Reading the interface between a nanobody and a peroxiredoxin

The starting design is a nanobody whose three binding loops, CDR1, CDR2 and CDR3, rest against strands, loops and a helix of its target, a peroxiredoxin from the bacterial candidate phyla. Every structure here is a computer prediction, and every outcome is calculated from the modelled interface, not measured.

Target sequence: MSGGAGVSGEAGSVPDTAPVVVLISADPRRSHRANEAMRIGLGVVAGENDVTFVLTGPGVHLLDADTDELVDGDDIARFRANLRALGIPFHVEADAIPSDADWNADRHEVVPITRERIAELVRQGRRFLAF

Starting binder: QVQLQESGGGLVQAGGSLRLSCAASGSTDGISSMGWYRQAPGKQRELVAAISAGGSIDYANSVKGRFTISRDNAANTVYLQMNSLKPEDTAVYYCNVRQYPGGSKKYDYWGQGTQVTVSS

Modelled complex:
């Protein structure tokens, strides 16, 4: 808590700074739900809310280099490029990261997290959206 | 807040080896990449090596084959093994750590630097 400064002079509303957590577990190679999550998450960013994208299980394939193999792959490629331009990372379940050399060949920013940390982020987030 | 403790620098003859280490402590959730930069007198700071949390590694061309970066995620520590050292490797080496503790806010932390001097 910053002490004593005028309230309007400090940007620091704690509830307004908590991110919206967008959890993506659906396999983008087989389902449109990962694309829906990306579109909604970008809408959250457009509304000036912070966002934490979390990829778990087969959701990690959102970062495959060959987007032609993904459902709605053109949209996914566009959404990933927008997130990169905004400096927004993906938080990725560490145990789900593939050993395939093509995974994340485009080098999006990745923050590995454990299942325990995912649970903490969900509890601490302002809002939780699962796909 | 992340604190960085660097070690391992010093004076070595050409052809020798040194190992640098940098341990991150404090609020270390969300560390993504760790790496080493160097700055020689009169030159700009340049990347030497970086290792992402996903295991991707980048080396400067001038150190490929001679330097090896690694990280110990449990200890939040990055290492740079420097073999076949040359006088042109003489520089101050700085540890760099990037952190996203949650959401999209990025923090970059820099060590104080450690001198590496390679004599002929």

Residues are numbered sequentially along each chain, without an antibody scheme. In CDR1, the binder's D29 lies against target R117, and its S32 hydrogen-bonds to target E109. In CDR2, A53 touches target P112 and D58 forms a salt bridge with target R107. In CDR3, R98 pairs with target E109, Y100 covers target P89, E109 and V111, and P101, G103 and S104 hydrogen-bond to target R117, T52 and D50, respectively. All changes are to the binder, and each candidate is made from the best design so far.

What happens with D29Y, S56N and K106R? D29 touches target R117, while the other two have no steady partner.

Result: This candidate scores above the start, and all three changes carry forward. Y29 packs against target H91, I113 and R117 and hydrogen-bonds to H91. Binder N56 and the backbone of I57 engage target R107, while binder R106 stays free and P101 loses its hydrogen bond. The tyrosine's wider reach may help, though its effect is not isolated.

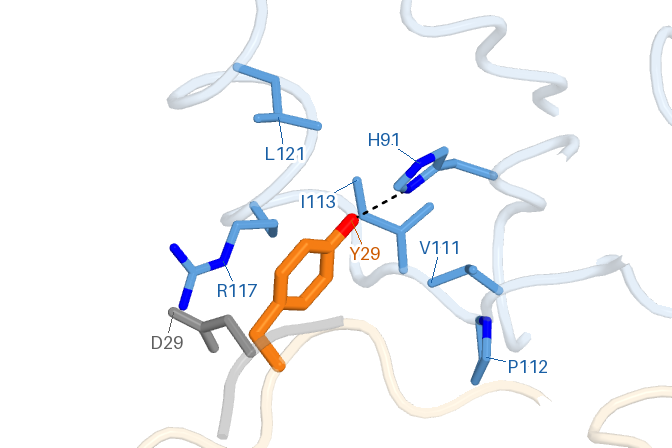
D29Y is shown near target H91, I113 and R117, with the old side chain gray, the new one orange and the target's residues blue. Dashes in these pictures mark polar contacts in a single prediction; the text follows the consensus of the predictions, so the two can differ.

How do A53F and R98Y fare, given that A53 touches target P112 and R98 pairs with target E109?

Result: The candidate scores about level with the best design so far and is not kept. F53 spreads across target A94, I97, V110, V111 and P112, but Y98 finds no lasting partner and Y29 leaves target H91. Added nonpolar packing may offset the lost salt bridge.

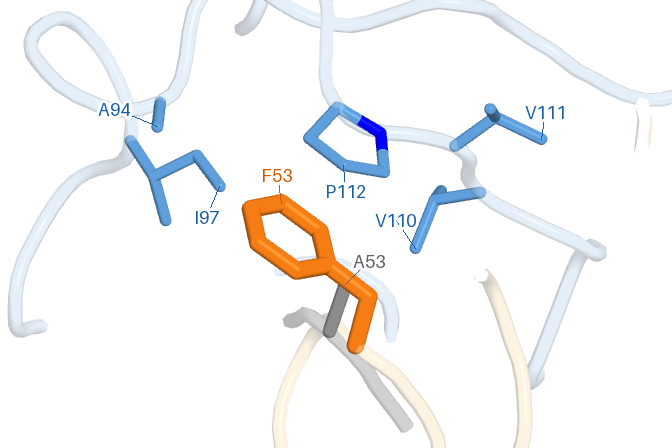
A53F is shown with target A94, I97, V110, V111 and P112.

What about Y29T, I57W and G103H? Y29 lies on target H91, I113 and R117, while I57 and G103 make backbone hydrogen bonds to target R107 and T52.

Result: The combination scores far below the best design so far. Its placement on the target is uncertain, so contacts cannot show which change is responsible.

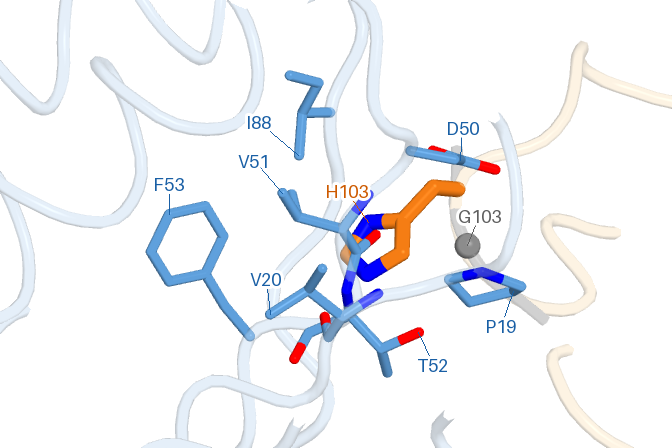
G103H is laid onto the earlier pose near target D50, V51 and T52.

What does G103P do alone, at the glycine whose backbone bonds to target T52?

Result: It scores far below the best design so far. P103 touches target D50 and V51 without that bond, the binder shifts, and Y29 leaves target H91 and I113. Proline restricts the backbone and lacks an amide hydrogen, either of which could disturb this loop.

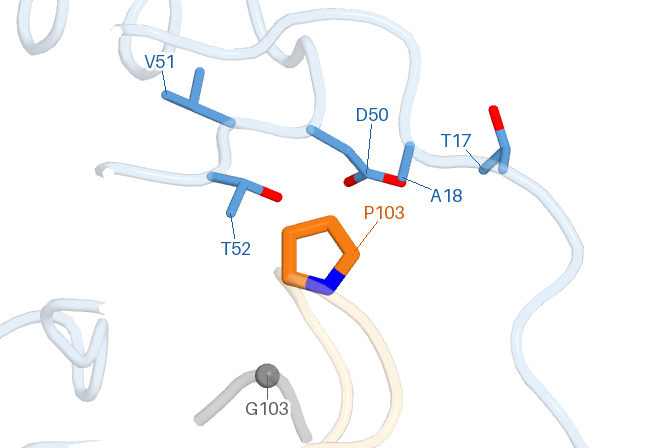
G103P appears beside target D50, V51 and T52.

Suppose the changes are Y29F, N56R and G103N. What follows when Y29 starts on target H91, I113 and R117, N56 on target R107, and G103 on target T52?

Result: This set scores far below the best design so far, with no reliable pose. Phenylalanine lacks tyrosine's hydroxyl, and the new arginine could repel target R107, but the cause remains unresolved.

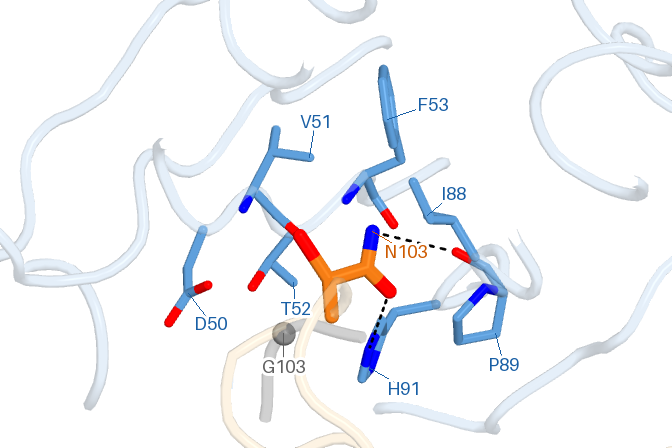
G103N is drawn with target D50, T52 and I88.

How about G30D, S32A and Y100I? G30 brushes target V111, S32 bonds to target E109, and Y100 covers target P89, E109 and V111.

Result: The candidate scores about the same as the best design so far, which stays. D30 forms a salt bridge with target R117, and I100 keeps target P89 and V111 while adding a backbone bond to H91. Binder P101 and R106 also gain hydrogen bonds. However, A32 cannot make serine's side-chain bond, and Y29 leaves target H91 and I113, so gains and losses may cancel.

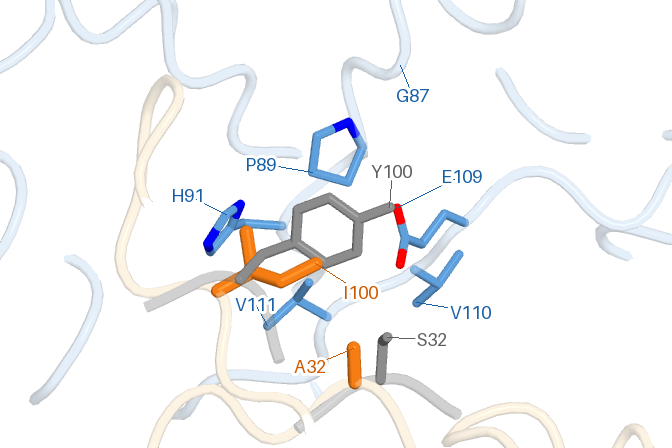
Y100I and S32A are shown with target P89, H91, E109 and V111.

What comes of G30P with D58N? G30 only grazes target V111, while D58 forms the salt bridge with target R107.

Result: The pair scores far below the best design so far and cannot be placed confidently. A stiffened CDR1 or the missing negative charge could be responsible.

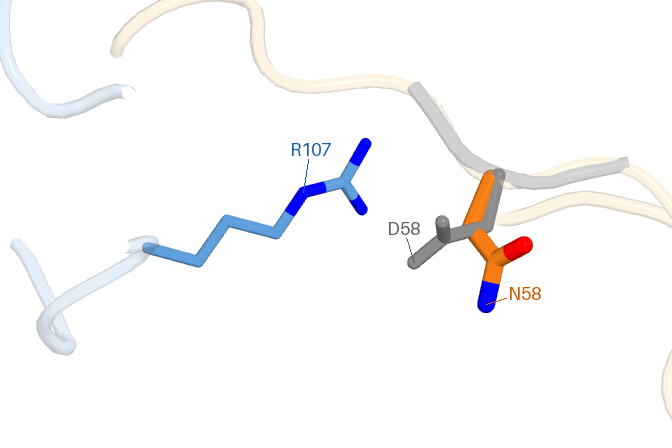
D58N is overlaid on the earlier pose beside target R107.

Where do S32R, G54A and D58G lead? S32 bonds to target E109, G54 skims target W103, and D58 pairs with target R107.

Result: They land far below the best design so far, and the modelled placement is unreliable. As in the previous candidate, the acid at position 58 is gone, which suggests that it matters, though arginine may also crowd position 32.

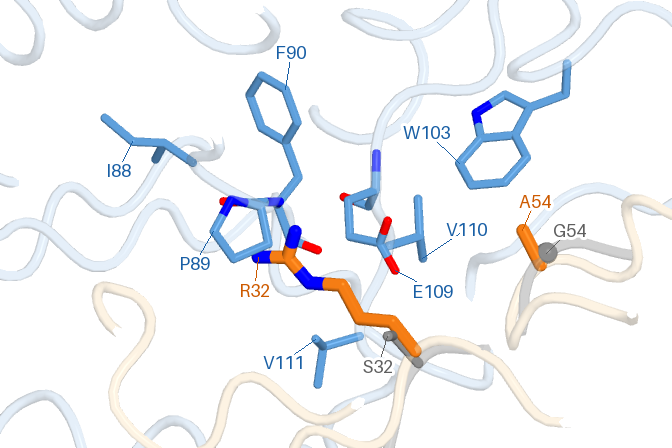
S32R and G54A are laid onto the earlier pose near target P89, W103 and E109.

What is the effect of T28I, at a CDR1 threonine with no regular target contact?

Result: This candidate scores above the best design so far and replaces it. I28 has no steady partner either, so direct contacts do not explain the gain. An effect on the loop's shape is one possibility.

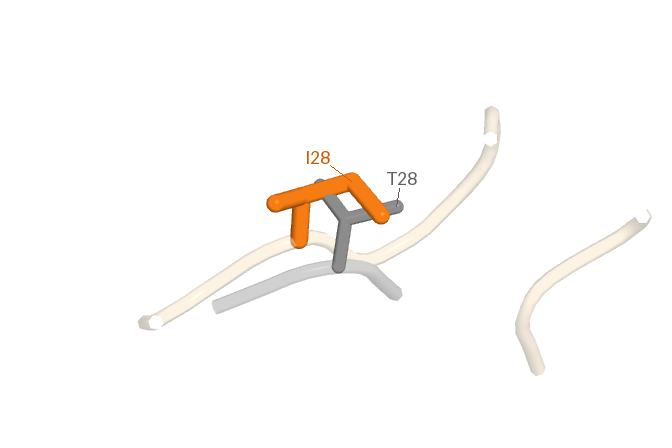
T28I is shown with no target residue near enough to draw.

How does Y100N fare, replacing the ring that lies across target P89, E109 and V111?

Result: The score falls far below that of the best design so far, and no dependable pose emerges. Since isoleucine is tolerated here alongside other changes, this patch probably needs nonpolar bulk, which the small, polar asparagine lacks.

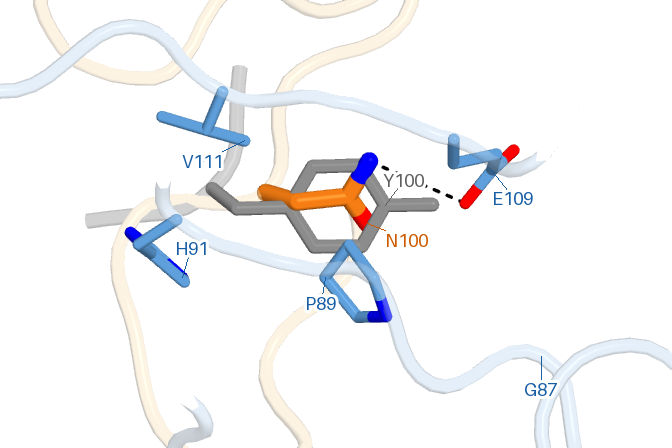
Y100N appears with target P89, H91, E109 and V111.

What if S32Y accompanies G54L? S32 bonds to target E109 and rests against it and V111, while G54 lightly touches target W103.

Result: Together they score far below the best design so far. The binder shifts, neither new side chain holds a steady contact, and R98 loses its salt bridge to target E109. Tyrosine may be too large for the serine's space, though leucine could contribute.

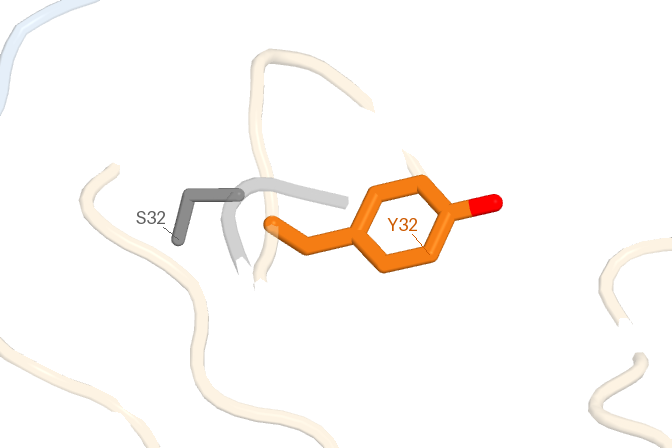
S32Y is shown with the old binder laid onto the new pose and no target residue within drawing range.

What does Y29M do? In the best design so far, Y29 now rests only on target R117.

Result: This single change scores far below the best design so far. M29 still touches target R117, and binder S32 stops packing against target E109, a small difference for so large a drop. A flat aromatic ring may suit the arginine, or support CDR1, better than a flexible chain.

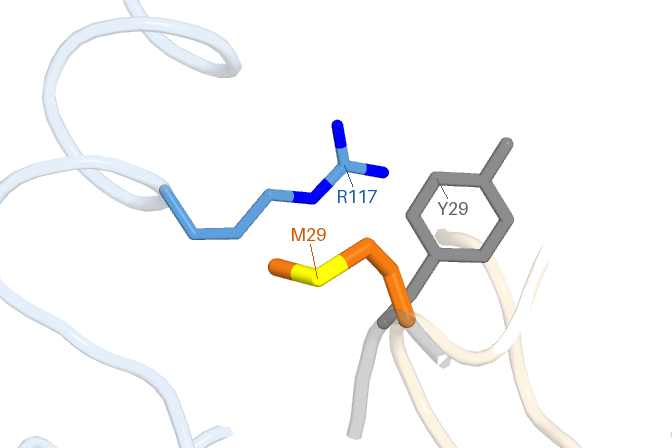
Y29M is drawn beside target R117.

How do G30D, S32N and R98Y combine? G30 grazes target V111 and P112, while S32 and R98 both hold target E109.

Result: The candidate scores far below the best design so far and sits differently on the target. D30 pairs with target R107, N32 bonds to the backbone of target H108 and V110, and Y98 only brushes target N104 and V110. Replacing both polar partners of target E109 may remove an anchor for the original pose.

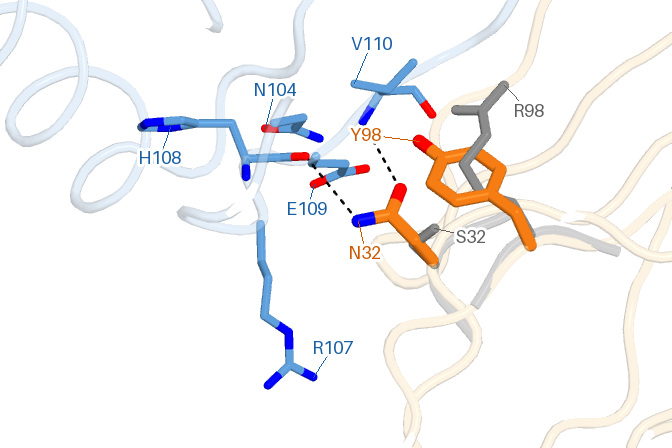
S32N and R98Y are shown near target N104, H108, E109 and V110, with the old binder laid onto the new pose.

What happens with G30D and G54I? Both glycines make only glancing contact, G30 with target V111 and P112, and G54 with target W103.

Result: This pair scores far above the best design so far, and both changes are kept. D30 lies against target V111 and forms a salt bridge with target R117, I54 packs against target W103 and V110, and Y100 gains a backbone bond to target H91. Matching charge at one site and filling nonpolar space at another probably both help, but their shares cannot be separated.

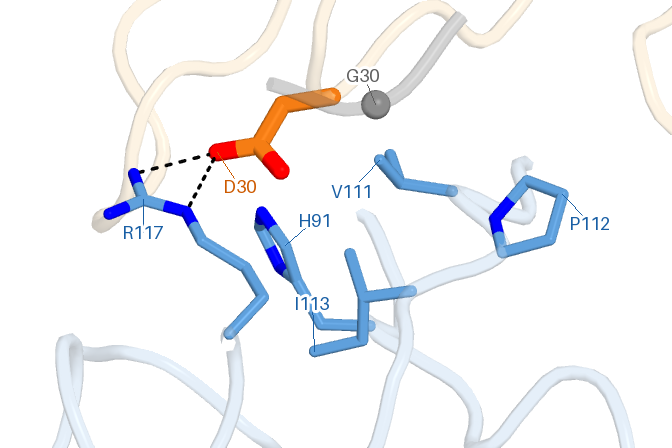
G30D is shown with target H91, V111, P112, I113 and R117.

What follows from I31V, G102D and G103N? I31 skims target V111 and P112, G102 skims target T52, H91, R117 and L121, and G103 bonds to target T52.

Result: These changes score far below the best design so far. The pose moves, and all three new residues make only faint contact. The hydrogen bonds from binder positions 100, 103 and 104 to target H91, T52 and D50 disappear, suggesting that CDR3 fits poorly without its two glycines.

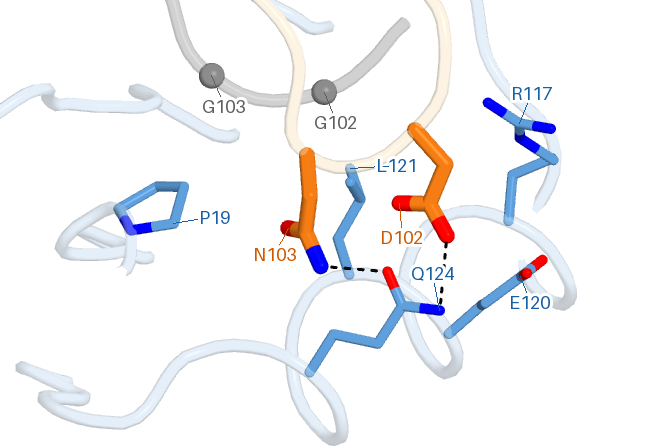
G103N and G102D appear near target R117, E120 and L121, with the old binder laid onto the new pose.

How does G103R fare in place of the glycine that bonds to target T52?

Result: It scores roughly even with the best design so far and is not adopted. R103 gives up that bond but forms a salt bridge with target D50 and a hydrogen bond to the backbone of target T17. Meanwhile D30 leaves target V111, and S104 loses its backbone bond to target D50. The new polar contacts appear to compensate for the losses.

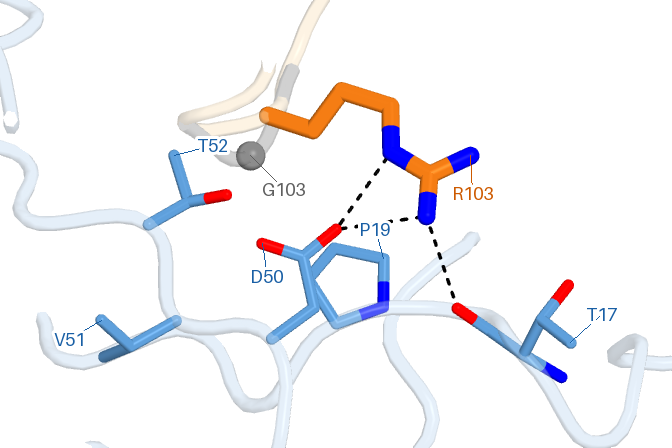
G103R is drawn with target T17, D50 and T52.

And what does G103M do at the same glycine, with its backbone bond to target T52?

Result: The candidate scores below the best design so far. M103 makes backbone bonds to target T52 and R126 and packs against target H91, I113, R117, I118 and L121. The binder shifts, and although its I57 and Y100 gain contacts, D30 leaves target V111, and Y100 and S104 lose their backbone bonds to target H91 and D50. Making room for methionine may cost more than its packing returns.

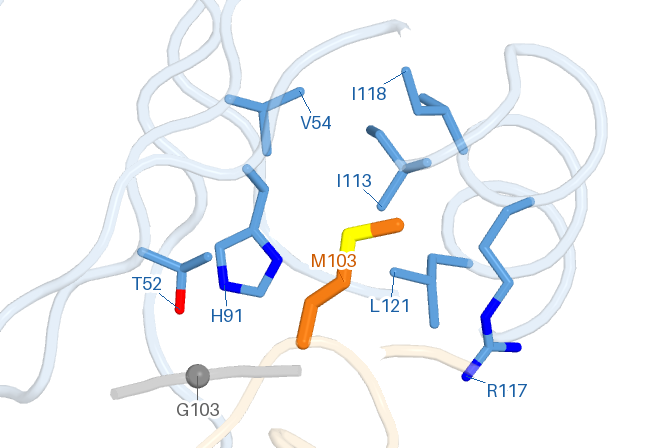
G103M is shown among target T52, H91, I113, R117, I118 and L121.

The best design overall carries T28I, D29Y, G30D, G54I, S56N and K106R. It scores far above the start, and its interface is predicted with confidence.

Final binder: QVQLQESGGGLVQAGGSLRLSCAASGSIYDISSMGWYRQAPGKQRELVAAISAIGNIDYANSVKGRFTISRDNAANTVYLQMNSLKPEDTAVYYCNVRQYPGGSKRYDYWGQGTQVTVSS

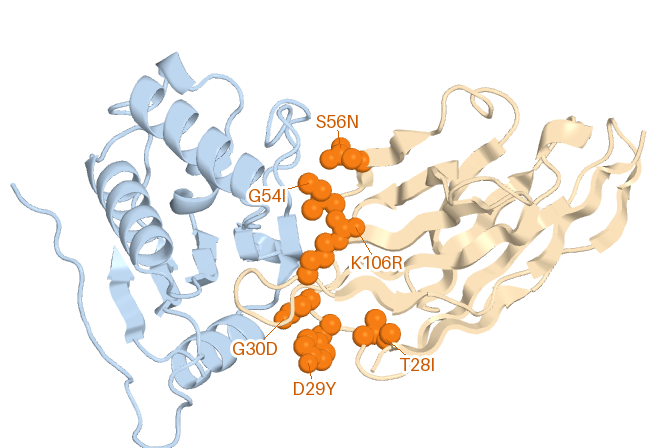
The final complex is shown with the target pale blue, the binder pale orange and the side chains that differ from the start as orange spheres.

Against this target, the predictions favor complementary charges around a nonpolar patch. Acids at binder positions 30 and 58 meet target R117 and R107, while binder R98 and the small, polar S32 hold target E109. The models also favor tyrosine at 29 against target R117, a nonpolar side chain such as isoleucine at 54 against target W103 and V110, and nonpolar bulk at 100 over target P89 and V111. Isoleucine at 28 helps without steady contact. In CDR3, G103 and S104 supply hydrogen bonds to target T52 and D50, and only arginine matches glycine among the replacements tried at 103.

The predictions disfavor methionine at 29, asparagine at 100, and proline or methionine at 103. With less certainty, because these changes come in combinations, they also argue against enlarging S32 or removing the charge of D58.